The target is a bacterial DUF2914 domain-containing protein, and the sequence used here may be just one domain of it. The binder, an antibody Fv, sits against a site made of strands and loops, where hydrophobic side chains mix with charged ones and exposed backbone.

Target sequence: MCEGIKDHRPRDEAIVFSIRLGSIYCFTDFEPVPDKTNIYHRWFIRDKLRTERKLPVKPARWSTFSKIRLLKGDKGPWRVEITDQQGIIFQTLRFSVTD

Starting design: VH: QVQLVQSGAEVKKPGASVKVSCKASGYTFTNYYIHWVRQAPGQGLEWMGYIEPFKGDTNYHQNFKDRVTMTRDTSISTAYMELSRLRSDDTAVYYCARLGNPDPGGKIFEPWGQGTTVTVSS VL: DIVMSQSPSSLSASVGDRVTITCKSSQSLYRSLYGRNLLAWYQQKPGKSPKLLIYWASTRLSGVPDRFSGSGSGTDFTLTISSLQPEDFATYYCQQESDLTTFGQGTKLEIK

The predicted pose of the binder on its target:
Amino acid sequence: MCEGIKDHRPRDEAIVFSIRLGSIYCFTDFEPVPDKTNIYHRWFIRDKLRTERKLPVKPARWSTFSKIRLLKGDKGPWRVEITDQQGIIFQTLRFSVTD
Amino acid sequence: QVQLVQSGAEVKKPGASVKVSCKASGYTFTNYYIHWVRQAPGQGLEWMGYIEPFKGDTNYHQNFKDRVTMTRDTSISTAYMELSRLRSDDTAVYYCARLGNPDPGGKIFEPWGQGTTVTVSS
Amino acid sequence: DIVMSQSPSSLSASVGDRVTITCKSSQSLYRSLYGRNLLAWYQQKPGKSPKLLIYWASTRLSGVPDRFSGSGSGTDFTLTISSLQPEDFATYYCQQESDLTTFGQGTKLEIK
Repeated sequence: MCEGIKDHRPRDEAIVFSIRLGSIYCFTDFEPVPDKTNIYHRWFIRDKLRTERKLPVKPARWSTFSKIRLLKGDKGPWRVEITDQQGIIFQTLRFSVTD
Repeated sequence: QVQLVQSGAEVKKPGASVKVSCKASGYTFTNYYIHWVRQAPGQGLEWMGYIEPFKGDTNYHQNFKDRVTMTRDTSISTAYMELSRLRSDDTAVYYCARLGNPDPGGKIFEPWGQGTTVTVSS
Repeated sequence: DIVMSQSPSSLSASVGDRVTITCKSSQSLYRSLYGRNLLAWYQQKPGKSPKLLIYWASTRLSGVPDRFSGSGSGTDFTLTISSLQPEDFATYYCQQESDLTTFGQGTKLEIK
């Protein structure tokens, strides 16, 4: 099990994964969670939304994850937008997939 | 350049329906929610609802829930808003917009369509 | 719905004046999952669609002049124009996104 990019990086250094990993995980931890609600991991490859994962979160603190299976041709820039149901972005996690 | 271009003005009778289109260009249409907002003459902005264009999920303001339908055609990057059972107080400019997606880096542009005037008169 | 109340509903001011517009919400706009107040300010000129000025209560959109600033938290928010310019003649709206979306009634700014 591994963890995706968690925070916006202040530096220019790119986070890079090998396509040979087969899957990439996005792990998010929420505190505080005031009320039960849903958050979403929206996975983008080359600036095109690939899939959205609905993830419930509960009080008072909640950790959750989603994964993406890497397909042939999935090299390039990726991002995961962490949002609420109406698409408001908490954070964007960026990485690249290479050989 | 990111743009939302709407269909032209409409004149309708009470009881009719209107369907306004909103064509996106300059970005990947399925990546961002499209909101619909209207503005009656001399009045403020009134939010009507949104559509998430990747899955087609919608959320309508309670005032419009029974009369509005929002759809999209991803093959032509176009969102639609249809309002039925029109009344004279539905006379307004109708806007589509990308709302609620600012980038922390400050580079995200929230485009609004140019507006579509719908006039409902007997 | 979260109700958004702006004041004043209109005002007249001269070029160079400092202008303050307030917005009050019926519920807190702070969302702890975001660590932000989900409040935005828009400018709308006659015959034009609205333009975003400020989001997250105080973050100025790139390209918006420095004379525009936002402040406040919770339920009370302020848009300030520090030195009014002729092109600032417009109607200003606050918007919340904490629970769906609601706009204030607008504040019409007229230049004397």

The structures and outcomes below all come from computation, with nothing measured at the bench. Residues are numbered sequentially along each chain, and binder residues are labelled heavy or light.

At the start, heavy CDR-H1 and CDR-H2 cover the target's R42, F44 and the stretch from D47 to E52. Light CDR-L1 lies against target F30 and F90, and both chains meet the target loop running from Q85 to I89. Each step edits the baseline, meaning the best design so far, and is compared with it.

## Step 1: heavy K55S

Heavy K55S, in CDR-H2, ranks far worse than the starting design. The lysine forms a salt bridge with target E52, which a short, neutral serine cannot reproduce. Losing that charge pair is a plausible cause, although the variant cannot be placed on the target reliably enough to read its contacts.

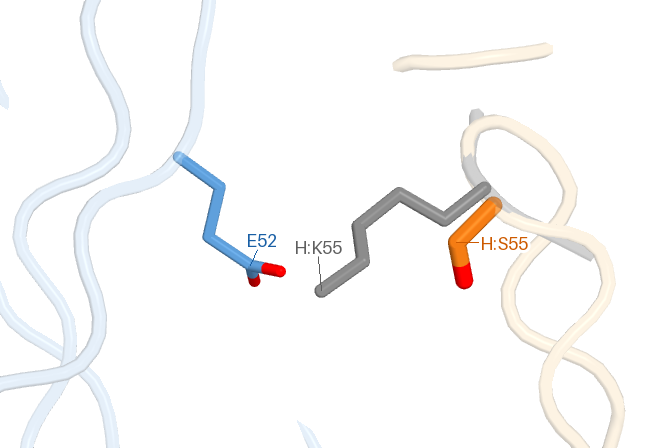
Heavy K55S near target E52, overlaid on the baseline pose, with the old side chain gray, the new one orange and the target blue. In every panel, a dashed line is a polar contact in that particular model; the text counts only contacts that most of the models share.

## Step 2: heavy K55S, light L38Y

Pairing heavy K55S with light L38Y is expected to reduce affinity sharply. Light L38, in CDR-L1, only grazes target I88, and a larger aromatic side chain there does not make up for the missing lysine. The pose is uncertain, and since K55S already does badly alone, we learn little about the tyrosine.

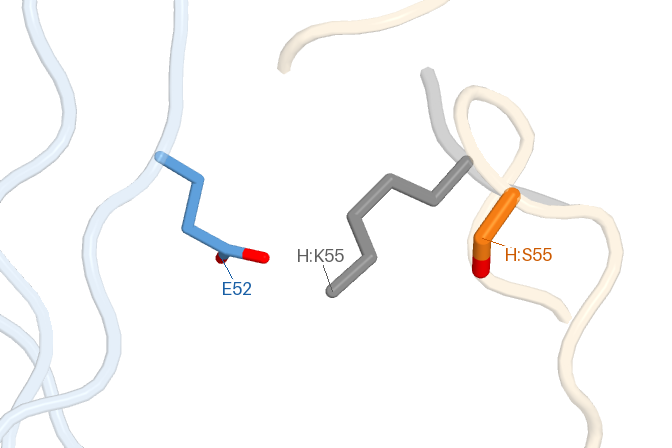
Heavy K55S from this pair of edits, overlaid on the baseline pose beside target E52.

## Step 3: heavy N31M and E52Q

With heavy N31M and E52Q, the design ranks far worse. Heavy N31, in CDR-H1, hydrogen-bonds to the backbone of target D47 and L49, rests against F44, and bonds to R42 through its own backbone. Heavy E52, in CDR-H2, forms a salt bridge with that same arginine. Methionine lacks the asparagine's amide and glutamine lacks the glutamate's charge, so either edit could be responsible. No dependable pose emerges.

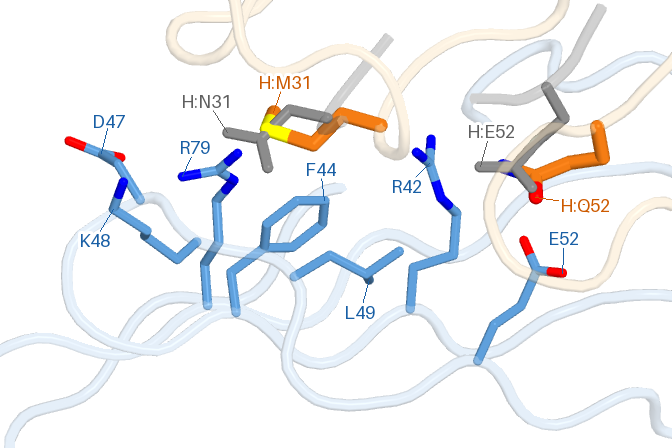
Heavy N31M and E52Q among target residues including R42, F44, D47, L49 and E52.

## Step 4: heavy N31Y

Heavy N31Y alone is expected to reduce affinity greatly. Asparagine's compact amide can both donate and accept hydrogen bonds, which suits the exposed backbone at target D47 and L49. Tyrosine holds its polar group much farther out, on a bulky ring. Its placement is unresolved, but it probably cannot match that close fit.

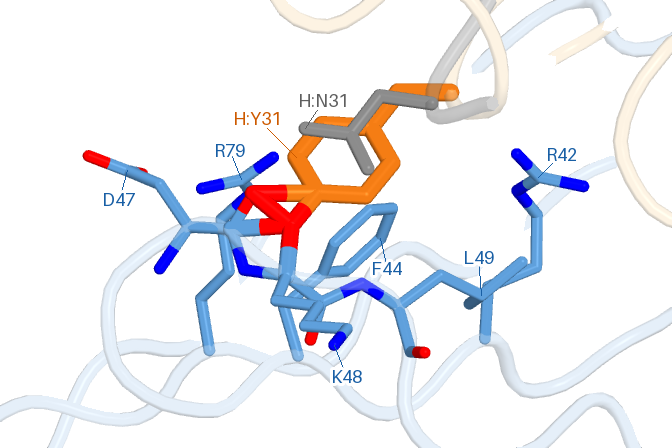
Heavy N31Y with target R42, F44, D47, K48, L49 and R79.

## Step 5: heavy E52Y and F54D, light S32Y

Combining heavy E52Y and F54D with light S32Y gives a much worse ranking. In the baseline, heavy F54 of CDR-H2 lies against target L49 and T51, and light S32 of CDR-L1 touches target P32. The edits replace a hydrophobic ring with an acid and remove the charge that pairs with target R42. Both look costly, but no clear pose results and the three effects cannot be separated.

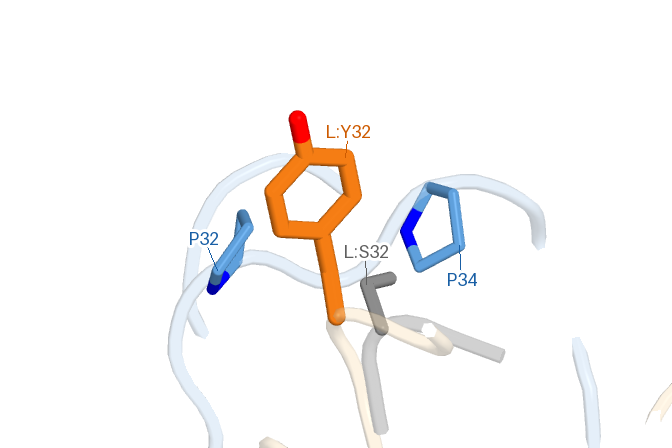
Light S32Y beside target P32 and P34.

## Step 6: heavy E52G

Heavy E52G ranks far worse too. The glutamate has mixed surroundings: it pairs with target R42 but sits near the like charge of the target's own E52. Glycine removes attraction and repulsion together, and the complex becomes uncertain. Simply deleting the charge does not help, perhaps because glycine leaves no polar side chain and makes the loop more flexible.

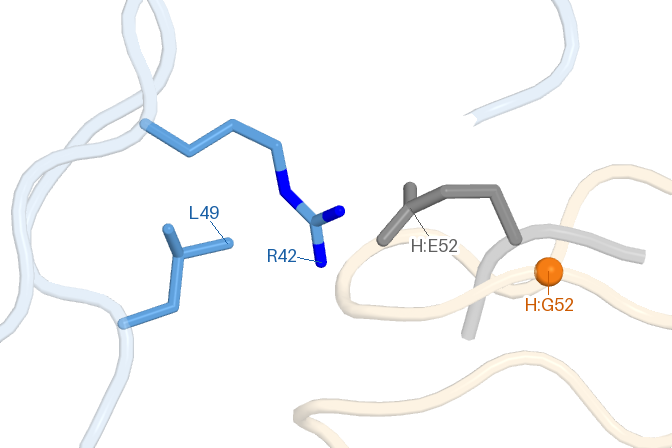
Heavy E52G near target R42 and L49.

## Step 7: heavy T30Y and F54L, light E97T

Heavy T30Y, heavy F54L and light E97T together are expected to reduce affinity substantially. Heavy T30 sits at the fringe of target R42 and L49. Light E97, in CDR-L3, touches target I88 and uses its backbone to bond to Q86. Leucine keeps heavy position 54 hydrophobic but gives up the flat ring, which may matter, though with three edits and no reliable pose the cause stays open.

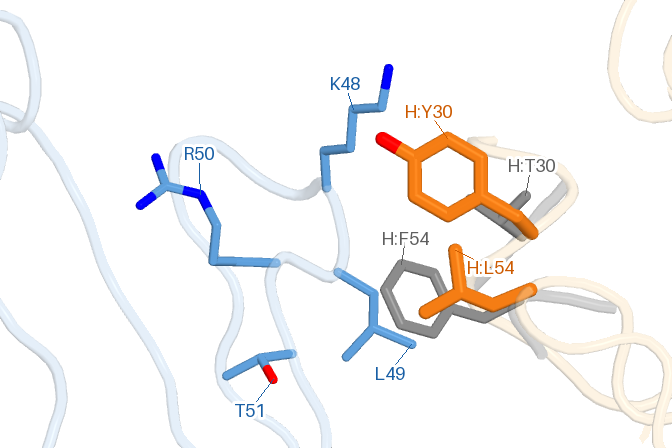
Heavy F54L and T30Y overlaid on the baseline pose, with target K48, L49, R50 and T51.

## Step 8: heavy G100M, light L100G

The variant carrying heavy G100M and light L100G ranks far worse. Heavy G100, in CDR-H3, just brushes target I88, while the backbone of light L100, in CDR-L3, hydrogen-bonds to target Q86. Glycine could in principle keep that bond, so the old contacts offer no simple explanation, and the new ones are uncertain. Removing a glycine from one loop and adding one to another may alter both shapes.

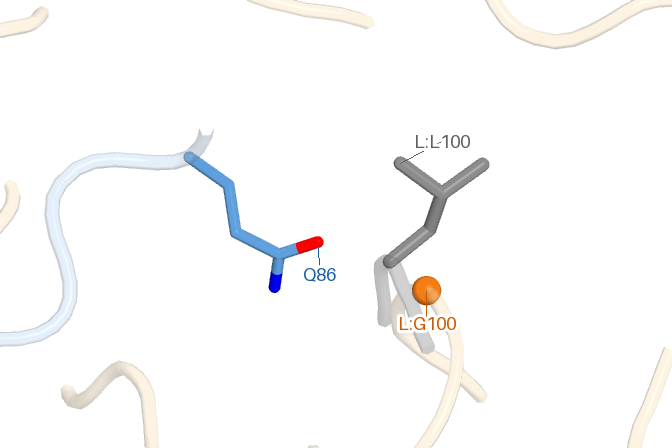
Light L100G overlaid on the baseline pose next to target Q86.

## Step 9: heavy F54P, light D99P

Two prolines, heavy F54P and light D99P, are expected to reduce affinity by a wide margin. The first removes the ring covering target L49 and T51, and the second replaces a CDR-L3 residue in only glancing contact with target Q86. Proline also restricts the backbone, so lost packing or a distorted loop could explain why no well-defined complex forms in the prediction.

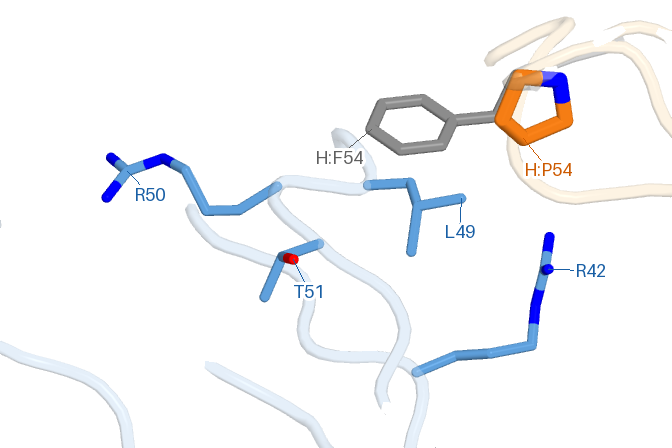
Heavy F54P overlaid on the baseline pose, with target R42, L49, R50 and T51.

## Step 10: heavy F54K

On its own, heavy F54K ranks far worse. The lysine cannot be placed with confidence, but a flexible, charged chain is probably a poor substitute for a ring against target L49 and T51. Every design replacing heavy F54 has fared badly, and this single edit is the cleanest evidence that the phenylalanine matters. The starting design is still the baseline.

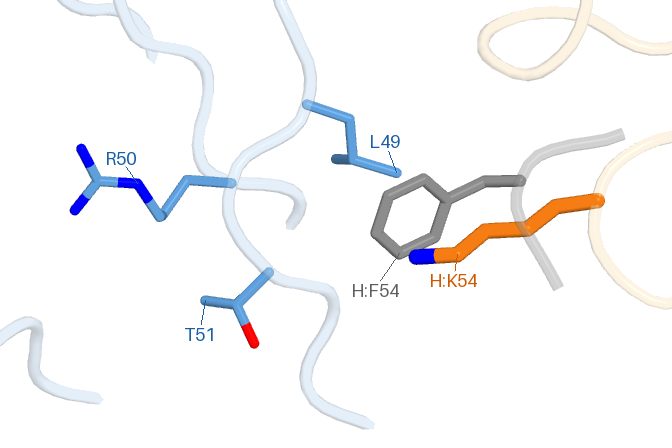
Heavy F54K beside target L49, R50 and T51.

## Step 11: heavy E52N, light R31Y and S32H

Heavy E52N with light R31Y and S32H ranks better, and all three enter the baseline. Heavy N52 gives up the salt bridge to target R42 and hydrogen-bonds to target E52, formerly a like-charged neighbour. Unlike glycine, it removes the repulsion while still offering a polar partner. In CDR-L1, light Y31 leans on target F90, where the arginine only skimmed D84, and light H32 reaches target P34 as well as P32.

Other contacts shift too. Heavy F54 now touches target E52, and light Y34 bonds to the backbone of target I89. Heavy T28 lets go of target D47 and K48, and heavy K55 loses its salt bridge. No one edit can be given the credit.

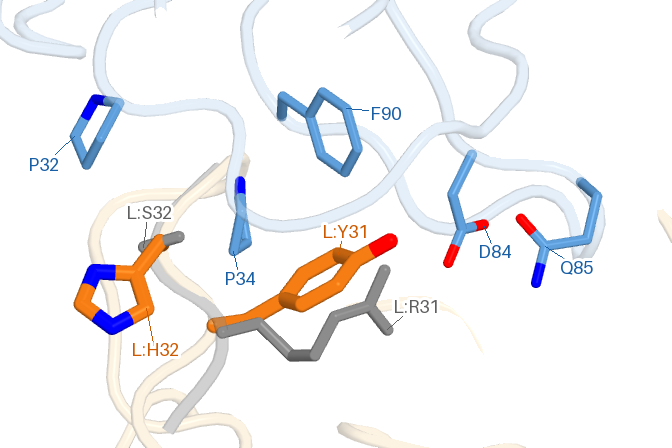
Light S32H and R31Y with target P32, P34, D84, Q85 and F90.

## Step 12: heavy P104I, light L33I and Y34N

Heavy P104I, light L33I and light Y34N are jointly expected to reduce affinity, so they are dropped. Baseline light L33 contacts target F30, V33 and F90, with a backbone hydrogen bond to target H8, and isoleucine keeps only F90. Light Y34 spreads over target I88, I89 and F90, whereas asparagine scarcely reaches the last two. Heavy position 104 makes no lasting contact either way, so thinner CDR-L1 packing is the likelier cause.

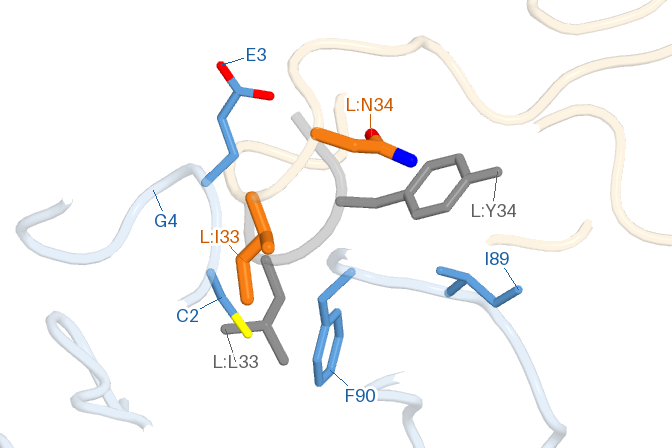
Light L33I and Y34N, with the baseline binder overlaid on the new pose, near target C2, E3, G4, I89 and F90.

## Step 13: heavy K55S

Applied to the current baseline, heavy K55S ranks better and is kept. In step 1 this edit removed a salt bridge, but that bridge disappeared in step 11, and now lysine and serine alike hardly reach target E52. This likely explains why the lysine has become dispensable. The contacts do not explain the gain itself, since the only other change is light H32 slipping off target P32.

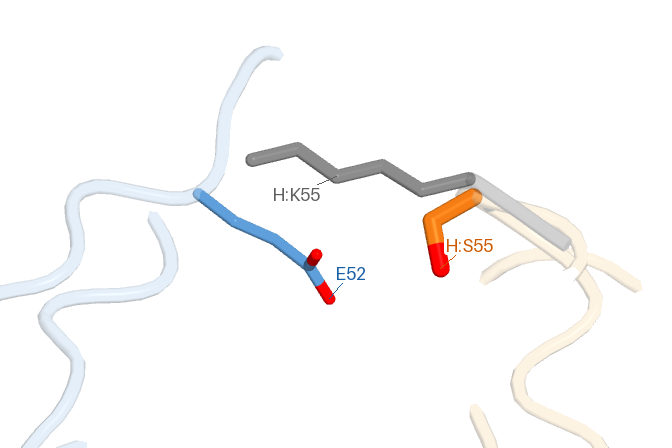
Heavy K55S next to target E52.

## Step 14: light E97Y

Light E97Y leaves the ranking about the same and is not carried forward. The backbone hydrogen bond to target Q86 survives, and the new ring settles against target I88. An aromatic side chain is a reasonable partner for isoleucine, but the added contact brings no clear predicted benefit here.

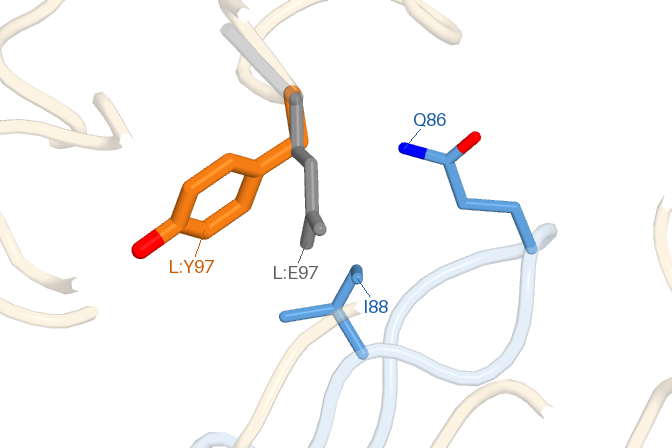
Light E97Y with target Q86 and I88.

## Step 15: heavy N31Y

Tried on this baseline, heavy N31Y again ranks far worse. The asparagine still bonds to the backbone of target D47 and L49, and tyrosine again leaves the pose unresolved. Unlike heavy K55, this residue has kept its contacts through the earlier changes, which may be why it remains sensitive.

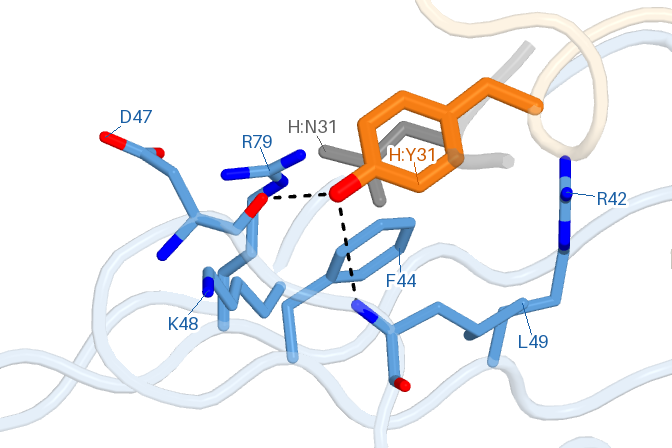
Heavy N31Y among target R42, F44, D47, K48, L49 and R79.

## Step 16: heavy N31M

Heavy N31M, this time alone, is expected to reduce affinity severely. Methionine is slimmer and more flexible than tyrosine, yet it also yields no trustworthy pose. Both replacements lack the short amide that bonds to the target backbone, suggesting that the problem goes beyond the bulk of a ring.

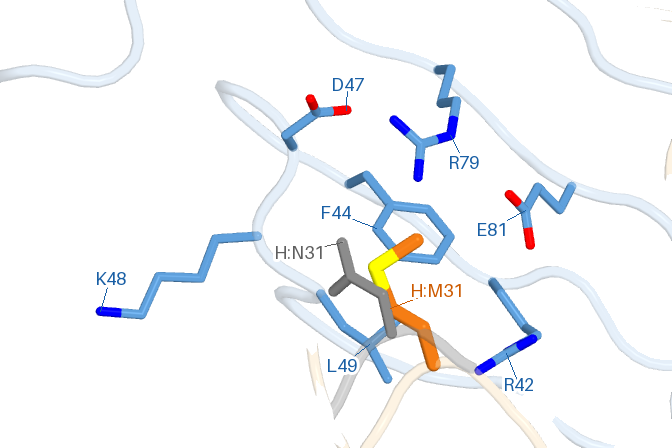
Heavy N31M with target residues including R42, F44, D47, L49 and E81.

## Step 17: light Y31R and E97Y

Light Y31R together with light E97Y is expected to enhance affinity, and the pair joins the baseline. The restored arginine gives up the tyrosine's packing against target D84 and F90, while light Y97 again meets target I88 and keeps the backbone bond to Q86. Nearby, heavy L99 gains contact with target I88, light H32 returns to target P32, and light Y34 hydrogen-bonds to target D84.

Because light E97Y alone was neutral, the arginine appears to make the difference, perhaps by letting its neighbours settle. Whether it needs light Y97 to do so is untested.

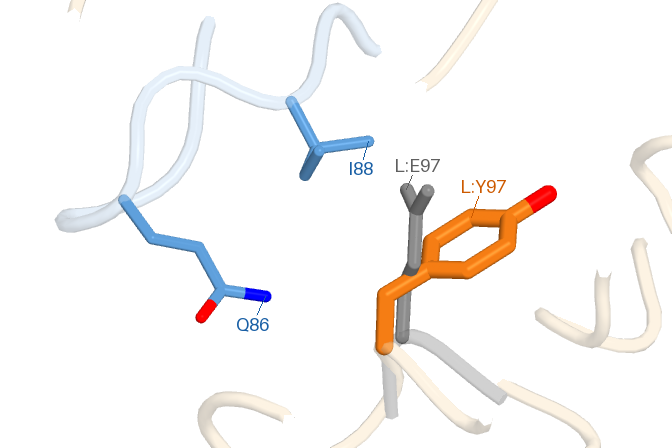
Light E97Y from this pair of edits, beside target Q86 and I88.

## Step 18: heavy L99S, light L33M and Y34R

With heavy L99S, light L33M and light Y34R, the design ranks far worse, and the baseline stands. Heavy L99, in CDR-H3, covers target G87 and I88, contacts that serine loses. Light R34 still touches target I89 and F90 and bonds to the I89 backbone, but lacks the tyrosine's packing and hydrogen bonds at D84 and I88. Light M33 retains target F30 and F90, so suspicion falls mainly on the other two edits.

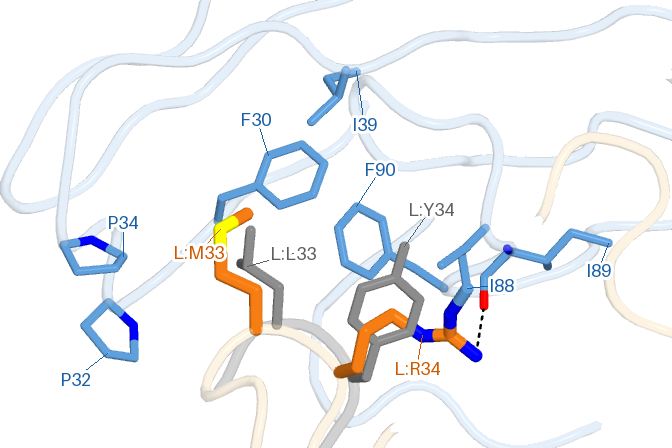
Light Y34R and L33M among target residues including F30, P32, I88, I89 and F90.

## The best design and what the target wants

The design from step 17 is the best of the series. It ranks far better than the start, from which it differs by heavy E52N and K55S and light S32H and E97Y. Its interface is predicted with moderate confidence.

Final design: VH: QVQLVQSGAEVKKPGASVKVSCKASGYTFTNYYIHWVRQAPGQGLEWMGYINPFSGDTNYHQNFKDRVTMTRDTSISTAYMELSRLRSDDTAVYYCARLGNPDPGGKIFEPWGQGTTVTVSS VL: DIVMSQSPSSLSASVGDRVTITCKSSQSLYRHLYGRNLLAWYQQKPGKSPKLLIYWASTRLSGVPDRFSGSGSGTDFTLTISSLQPEDFATYYCQQYSDLTTFGQGTKLEIK

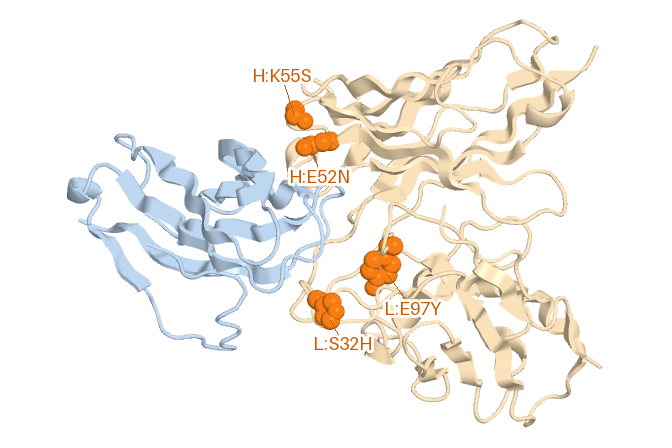
The whole final complex, with the target pale blue, the binder pale orange and side chains that differ from the start as orange spheres.

On the heavy side, the predictions most clearly favor asparagine at position 31, bonding to the backbone of target D47 and L49, and phenylalanine at 54, lying across target L49 to E52. At heavy 52 they favor a neutral hydrogen-bonding partner for target E52, although asparagine was only introduced alongside other edits. Serine is preferred at heavy 55 only in the setting where lysine has already lost its salt bridge.

Around target D84 to F90, the favored pattern is hydrophobic cover with backbone hydrogen bonds. Heavy L99, light Y34 and light Y97 surround target I88, heavy P102 meets I89, and light L33 spans F30 and F90. Heavy Y33 and Y50, never edited here, bond to the backbone of target Q85, while the backbones of light Y97 and L100 hold Q86. Support for this region comes mostly from combined edits, so it is less specific.

The predictions argue against tyrosine or methionine at heavy 31, glycine at heavy 52 and loss of the ring at heavy 54. More tentatively, they disfavor small polar or charged replacements for light Y34 and heavy L99, which uncover the hydrophobic surface around target I88.